# Recognition of a colicin D immunity domain by a minibinder

A phenylalanine, flanked along its helix by an aspartate on either side, marks the site studied here on a colicin D immunity protein domain-containing protein from Mycobacteriales. The binder is an 89-residue miniprotein. All structures and effects on binding are computed estimates, untested by experiment.

Target sequence: MAETNDSVGRMLAVYESAIRSFVVGSSSADDFEARFLALFKNDKYQVPGPEFDVLDSLFADVDDYVADPDLRNEVGGIGEQELRERARSVYSRLYGSIDGQR

Starting binder: MLTKKEKIAILLEKKLDRFLYSGPGRPPKTDPFSDEKIDELADKFLEKYGNENYSFKDIIEIVKEKFKKIKDFEDMSSDEIVDELIKLL

Co-folded model of the target and the binder:
């Protein structure tokens, strides 16, 4: 069973701005990769549960993102557009629609 | 244009970052790999697996298999983990 709602909310707040900025196009995939990895590696509020599993799935997507097109093709990685689509899905599942559209 | 060594180094560091994640409840390992150690690991991979018989996907699977042999990596620095991987090649 997941931690209390306060603990989950604290964890989710760590990532909201970084994911939102990437989803809306305010940051590049390279900037998002660096920022998300730094947040994920330094997150002291991580708690087990379905919300963490969603964040971890985005870590896996970031791991599949390859900036260099030649290397991307050689390893079957994903590019910026596909990473943004993955991040948009994660944002919706954890935070709802951008601008409170829920 | 990236060289083959540079491509290997990028892939190794990305995969090690993923493999070293410890899970929720404790701070994950945050000490960085030194550039020198990643460069050394990439040189060793290039020397042994840089020929046309090994794809970059093969290299990814090789580092994954070698990493599985490292016990108690949570007690090691990131650079000590690289040293162990080099020994296993």
């Amino acid at each position: 069973m997941a931690e209390t709602n306060d603990s989950v909310g604290r964890m989710l707040a760590v990532y909201e701005s970084a994911i939102r900025s990437f989803v809306v196009g305010s940051s590049s995939a390279d900037d998002f990769e660096a920022r998300f990895l730094a947040l994920f590696k330094n997150d002291k509020y991580q708690v087990p549960g379905p919300e963490f599993d969603v964040l971890d799935s985005l870590f896996a997507d970031v791991d599949d993102y390859v900036a260099d097109p030649d290397l991307r093709n050689e390893v079957g990685g994903i590019g910026e557009q596909e990473l943004r689509e993955r991040a948009r899905s994660v944002y919706s599942r954890l935070y709802g629609s951008i601008d409170g559209q829920r | 244009m990236l060289t083959k060594k540079e491509k290997i180094a990028i892939l190794l560091e990305k995969k090690l970052d993923r493999f070293l994640y410890s899970g929720p409840g404790r701070p994950p390992k945050t000490d960085p790999f030194s550039d020198e150690k990643i460069d050394e690991l990439a040189d060793k991979f290039l020397e042994k697996y840089g020929n046309e018989n090994y794809s970059f996907k093969d290299i990814i699977e090789i580092v994954k298999e070698k990493f599985k042999k490292i016990k108690d990596f949570e007690d090691m620095s990131s650079d000590e983990i690289v040293d162990e991987l080099i020994k296993l090649l």

The binder's first helix lies across that phenylalanine, target Phe59, and its neighbors Asp56 and Asp63. The following loop reaches target Lys41 and Gln46, while the third helix meets target Leu71, Glu74 and Val75. Each trial mutates the template, meaning the best design so far, and is compared with it.

## Trial 1: K15R+G23E

The K15R+G23E variant is predicted to bind worse and is dropped. In the first helix, Arg15 keeps the lysine's salt bridge to target Asp63 but loses its close packing there. In the loop, Gly23 only grazes target Gln46, and Glu23 finds no stable partner. Looser packing may contribute, but the two mutations cannot be separated.

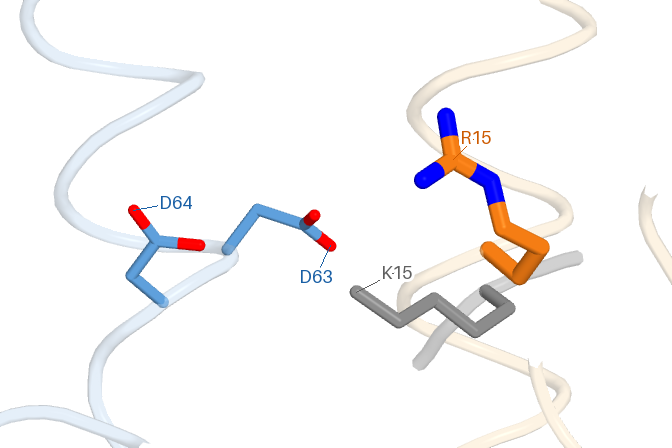
K15R beside target Asp63 and Asp64, with the old side chain gray, the new one orange and target residues blue. Here and below, any dashes link polar atoms that lie close in one sampled model; the text counts only contacts that most of the models share.

## Trial 2: L2A+F56Y

By the model's reckoning, L2A+F56Y is a weaker binder than the template. Shortening Leu2, near the binder's amino terminus, removes its contact with target Asp68. In the third helix, Tyr56 still meets target Glu74 and Val75 but gives up the phenylalanine's contact with Leu71. Either loss of packing could explain the decline.

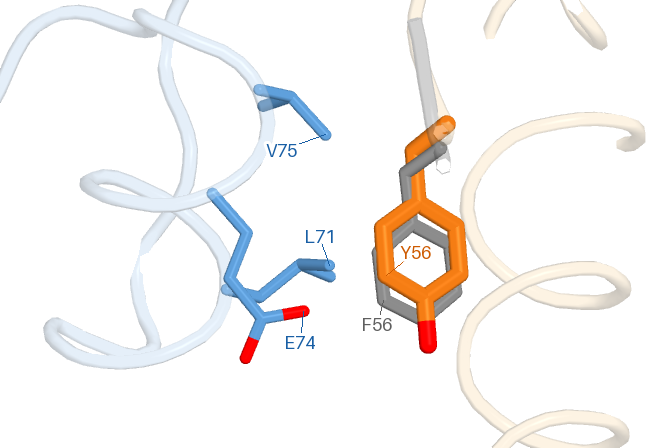
F56Y with target Leu71, Glu74 and Val75.

## Trial 3: L2F+P28E

L2F+P28E appears to leave predicted binding about the same, and the template stands. Phe2 rests against target Asp68 as leucine does. Glu28 loses the proline's contact with target Lys41, and the loop trades partners: Pro24 lets go of target Gln46, Val47 and Pro48, while binder Arg26 gains a hydrogen bond to the backbone of target Phe40. Gains and losses plausibly cancel.

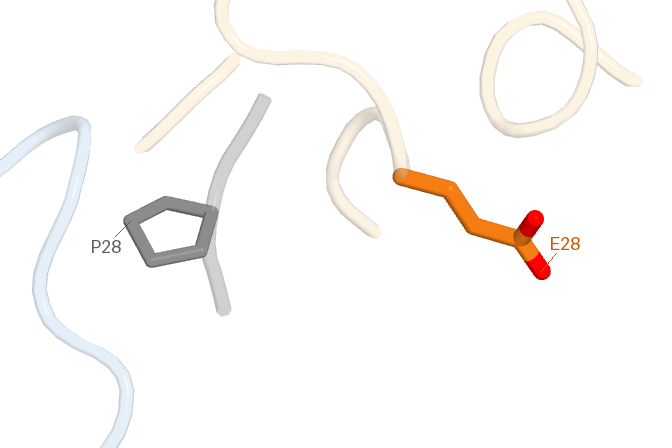
P28E, with the old binder laid onto the new pose and no target residue near enough to draw.

## Trial 4: Y21M+K57E

The predicted change in binding for Y21M+K57E is a decrease. Tyr21, in the first helix, nestles among target Phe40, Phe52 and Phe59 and hydrogen-bonds to Gln46. Methionine, lacking both ring and hydroxyl, reaches target Lys41 but loses Phe52 and Gln46. In the third helix, Glu57 only skims target Val75, against which the lysine lies, and brings negative charge toward an acidic region. Both mutations may contribute.

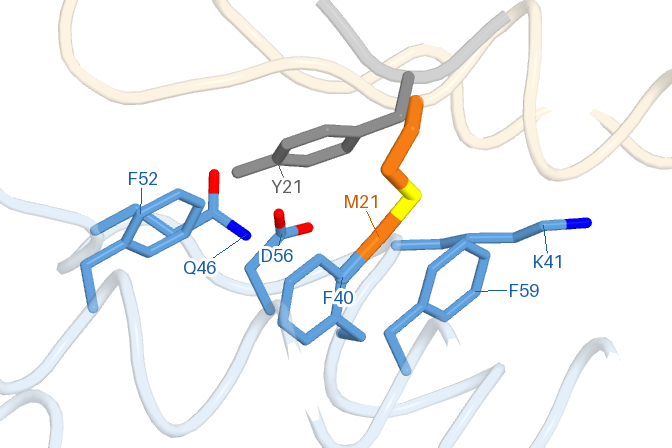
Y21M among target Phe40, Lys41, Gln46, Phe52, Asp56 and Phe59.

## Trial 5: K7R+K14R

The K7R+K14R variant is dropped, with far worse predicted binding. In the template's first helix, Lys7 lies against target Leu71 and pairs with Glu74. Lys14 forms a salt bridge with target Glu33 and hydrogen bonds to the backbone of Val62 and Tyr65. The variant cannot be placed reliably, so its contacts are unknown. Since both charges are preserved, side-chain shape probably matters at one position or both.

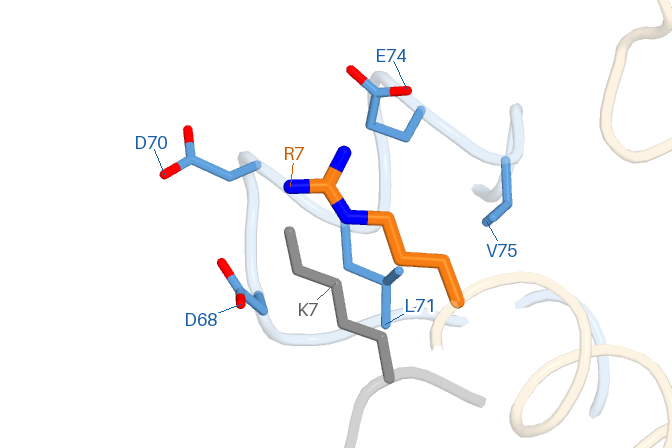
K7R with target Asp68, Asp70, Leu71, Glu74 and Val75.

## Trial 6: K14T

The model rates K14T a far weaker binder than the template. No dependable binding geometry emerges. Threonine is short and neutral, and presumably cannot reach the oxygens of target Glu33, Val62 and Tyr65 that surround the lysine's ammonium group.

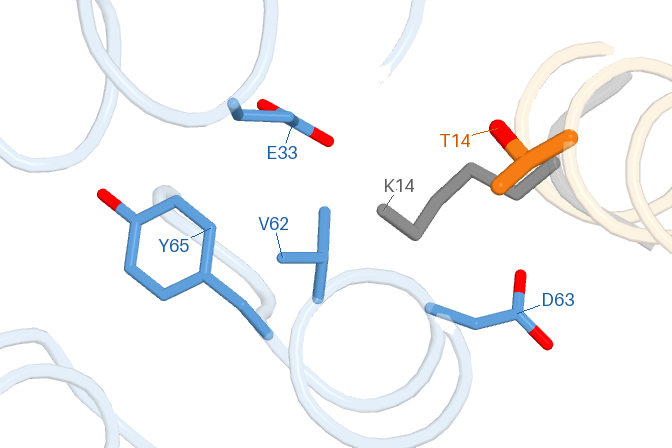
K14T with target Glu33, Val62, Asp63 and Tyr65.

## Trial 7: P28F

P28F appears to impair modeled binding. The loop proline touches target Lys41, whereas phenylalanine settles against Gln46, and binder Thr30 loses contact with target Asn42. The bulky ring may shift the loop at a cost that its new contact does not repay.

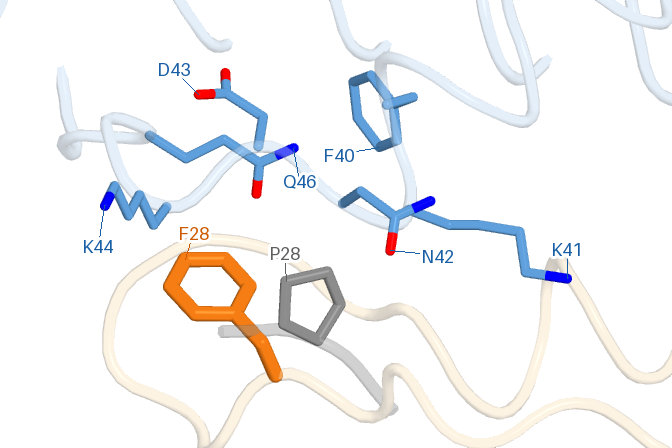
P28F near target Phe40 through Lys44 and Gln46.

## Trial 8: K14H

For K14H, the computed change in binding is a decrease. Histidine merely brushes target Glu33, Asp63 and Tyr65, making neither the lysine's salt bridge nor its backbone hydrogen bonds. Neighboring binder Lys15 also loses its packing against target Asp63. A shorter, mostly neutral ring seems a poor substitute for a charge on a long tether.

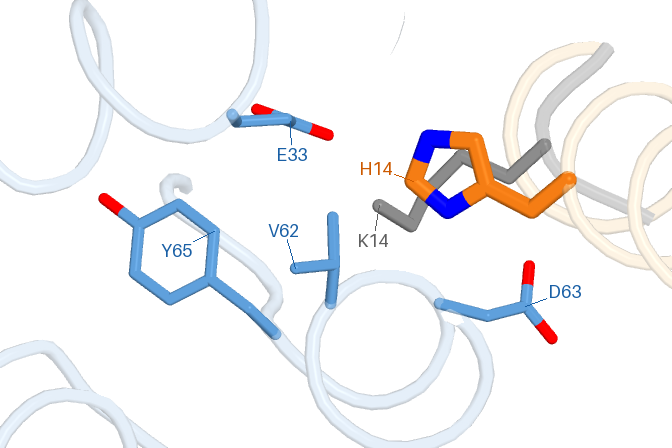
K14H with target Glu33, Val62, Asp63 and Tyr65.

## Trial 9: K7L

The K7L variant is expected to bind far worse and is discarded. Its position on the target is too uncertain to assign contacts. Leucine could in principle imitate the lysine's hydrocarbon contact with target Leu71, but it cannot pair with Glu74, which suggests that the charge matters.

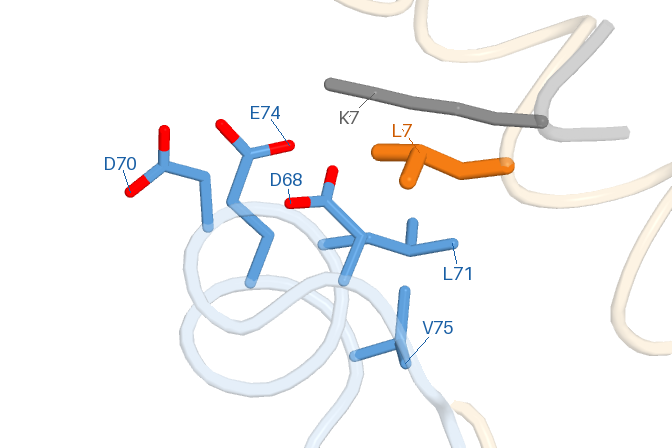
K7L with target Asp68, Asp70, Leu71, Glu74 and Val75.

## Trial 10: L2K+K7R

By the model's estimate, L2K+K7R binds more weakly than the template. Lys2 fails to hold the leucine's contact with target Asp68. Arg7 leaves target Leu71 and Glu74 for salt bridges with Asp68 and Asp70, and binder Ile10 also parts from target Leu71. New ion pairs apparently do not make up for the lost contacts, although neither mutation is isolated.

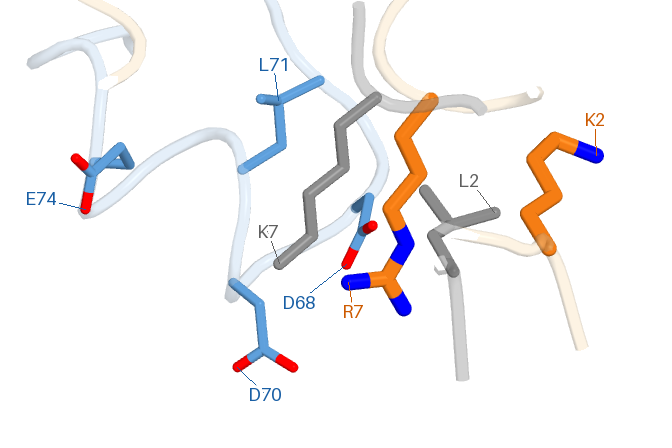
K7R and L2K with target Asp68, Asp70, Leu71 and Glu74.

## Trial 11: R18Y

R18Y appears to improve predicted binding, and the variant becomes the template. In the first helix, Tyr18 covers target Phe59, Ala60 and Asp63 as arginine does, but gives up the salt bridge to Asp56. That aspartate instead accepts hydrogen bonds from binder Ser22 and the Gly23 backbone, and Ser22 also meets target Phe59. Binder Pro24 and Thr30 lose some contacts. The gain may come from setting an aromatic ring on a nonpolar patch while the adjacent carboxylate finds other partners.

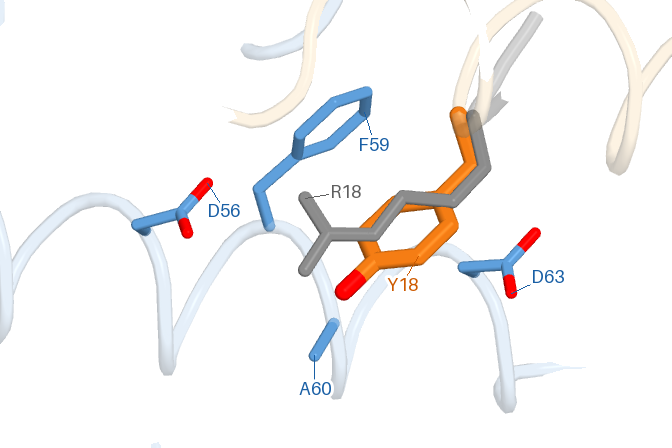
R18Y with target Asp56, Phe59, Ala60 and Asp63.

## Trial 12: K15L

The predicted effect of K15L on binding is a large decrease. Lys15 both lies against target Asp63 and pairs with its charge, whereas the leucine variant has no trustworthy placement. A hydrocarbon here would probably shield the carboxylate from water without offering it a partner.

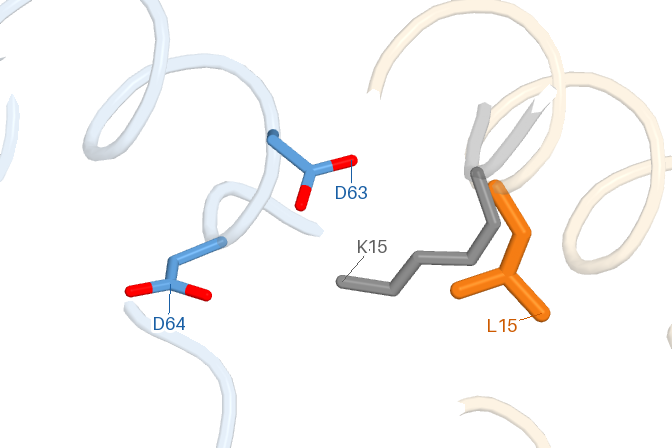
K15L laid onto the earlier design's pose, beside target Asp63 and Asp64.

## Trial 13: D17N+Y18R

The D17N+Y18R variant brings no clear predicted gain or loss and is not adopted. In the first helix, Asn17 keeps the aspartate's contact with target Leu37 but exchanges its salt bridge to Lys41 for a hydrogen bond. Arg18 reclaims target Asp56, and the bonds from binder Ser22 and Gly23 disappear. Reversing R18Y alone should cost binding, so the tie hints that Asn17 compensates.

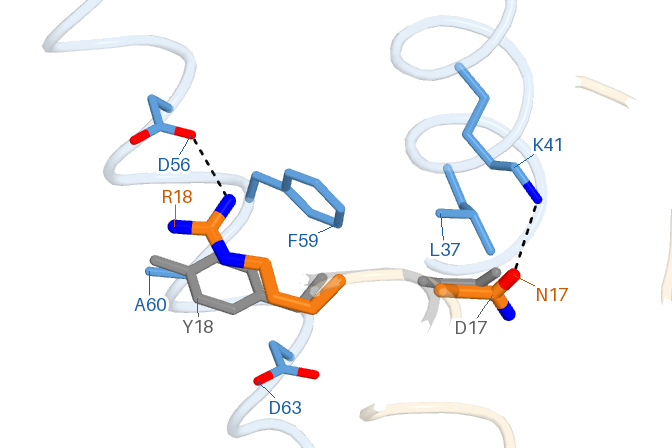
Y18R and D17N with target Leu37, Lys41, Asp56, Phe59, Ala60 and Asp63.

## Trial 14: K14H+F56Y

By the model's reckoning, K14H+F56Y is a far weaker binder than the template. The complex is too uncertain for new contacts to be read. The mutations remove the lysine held by target Glu33 and alter the ring lying against target Leu71 and Glu74. K14H alone is unfavorable in the starting design, and Tyr56 may compound the damage.

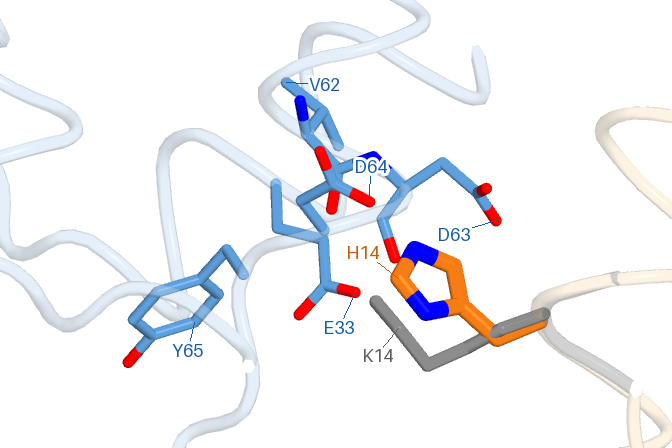
K14H laid onto the earlier design's pose, with target Glu33 and Val62 through Tyr65.

## Trial 15: P28I+P32D

P28I+P32D appears to strengthen modeled binding, and both mutations enter the template. Of the two loop prolines, Pro28 by now only grazes target Lys41, and Pro32 has no lasting contact. Ile28 rests against target Lys44 and Asp32 forms a salt bridge with target Lys41, though binder Ser22 loses its hydrogen bond to target Asp56. Either new contact, or the freer backbone, could account for the gain.

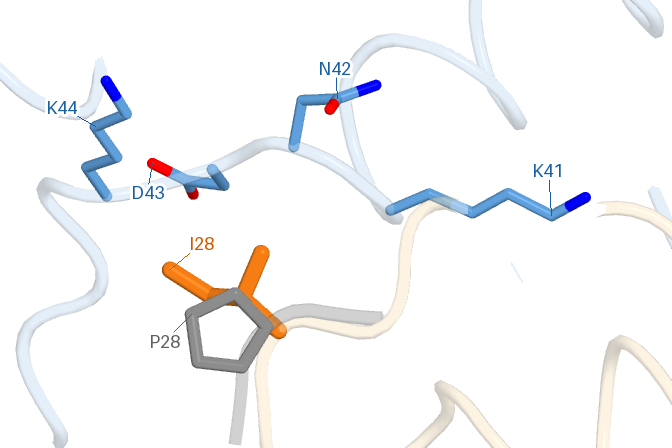
P28I with target Lys41, Asn42, Asp43 and Lys44.

## Trial 16: P24T+K57L

For P24T+K57L, the computed change in binding is a large decrease. The loop's Pro24 sits against target Phe52, which threonine scarcely reaches. Leu57 keeps the lysine's contact with target Val75. Elsewhere, binder Asp17, Ile28 and Ile60 lose target Leu37, Lys44 and Val75, respectively, although binder Tyr21 gains target Phe40. The scattered losses suggest a shift in fit that cannot be assigned to one mutation.

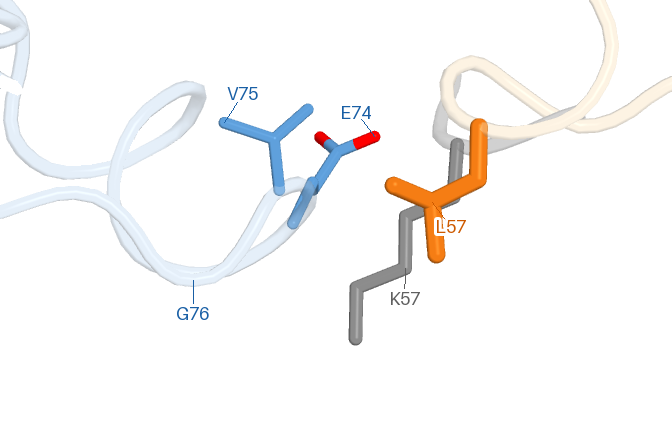
K57L with target Glu74, Val75 and Gly76.

## Trial 17: D17N+I28Q

The D17N+I28Q variant is predicted to bind better and is kept. Asn17 retains target Leu37 but loses the salt bridge to Lys41, and Gln28 gives up the isoleucine's contact with target Lys44. These local changes do not explain the result. Nearby, however, binder Arg26 gains hydrogen bonds to target Gln46 and the Phe40 backbone, and binder Thr30 settles against target Lys41. A better-seated loop is a plausible cause, and Asp32 may make a second acid at binder position 17 unnecessary.

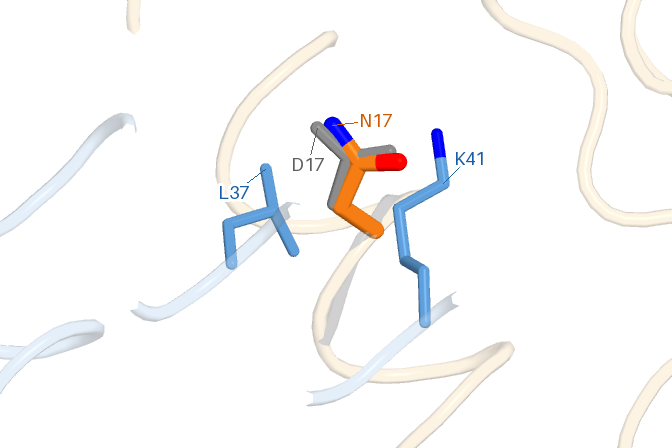
D17N with target Leu37 and Lys41.

## The final design: D17N+R18Y+P28Q+P32D

The best design is the variant from trial 17. It is predicted to bind far better than the starting binder, and its interface is modeled with confidence.

Final binder: MLTKKEKIAILLEKKLNYFLYSGPGRPQKTDDFSDEKIDELADKFLEKYGNENYSFKDIIEIVKEKFKKIKDFEDMSSDEIVDELIKLL

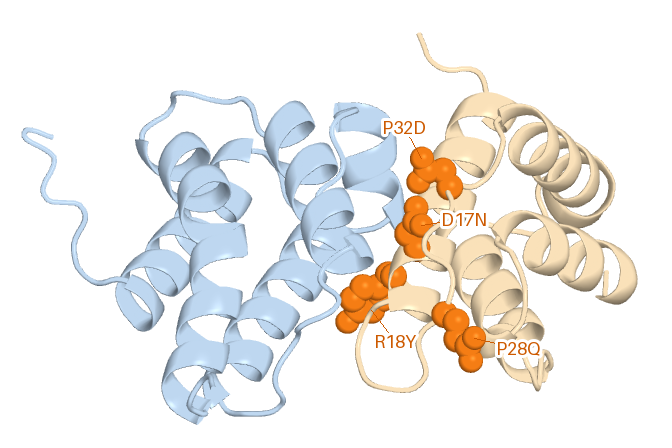
The whole final complex, with the target pale blue, the binder pale orange and side chains that differ from the start as orange spheres.

## What this target asks of a binder

The predictions favor lysines at binder positions 7, 14 and 15, facing target Glu74, Glu33 and Asp63, respectively. Lys14 also bonds to the target's backbone. Neutral replacements at these positions are best avoided, and every variant with arginine there also fares worse, although each carries a second mutation.

Over target Phe59 and Ala60, the models prefer tyrosine to arginine at binder position 18. Binder Ile10, Leu11, Phe56, Lys57 and Ile60 cover the patch at target Leu71 and Val75. Paired mutations argue, less directly, for leaving binder Tyr21, Pro24, Phe56 and Lys57 intact and for keeping a large nonpolar residue at position 2.

Around target Lys41, the favored combination is a neutral amide at binder position 17, glutamine at 28 and an acid at 32, with Arg26 and Thr30 supplying hydrogen bonds. Phenylalanine at 28 is disfavored. Overall, the predictions favor preserving the first helix's lysines and the packing beside them, while adjusting the far end of that helix and the loop that follows.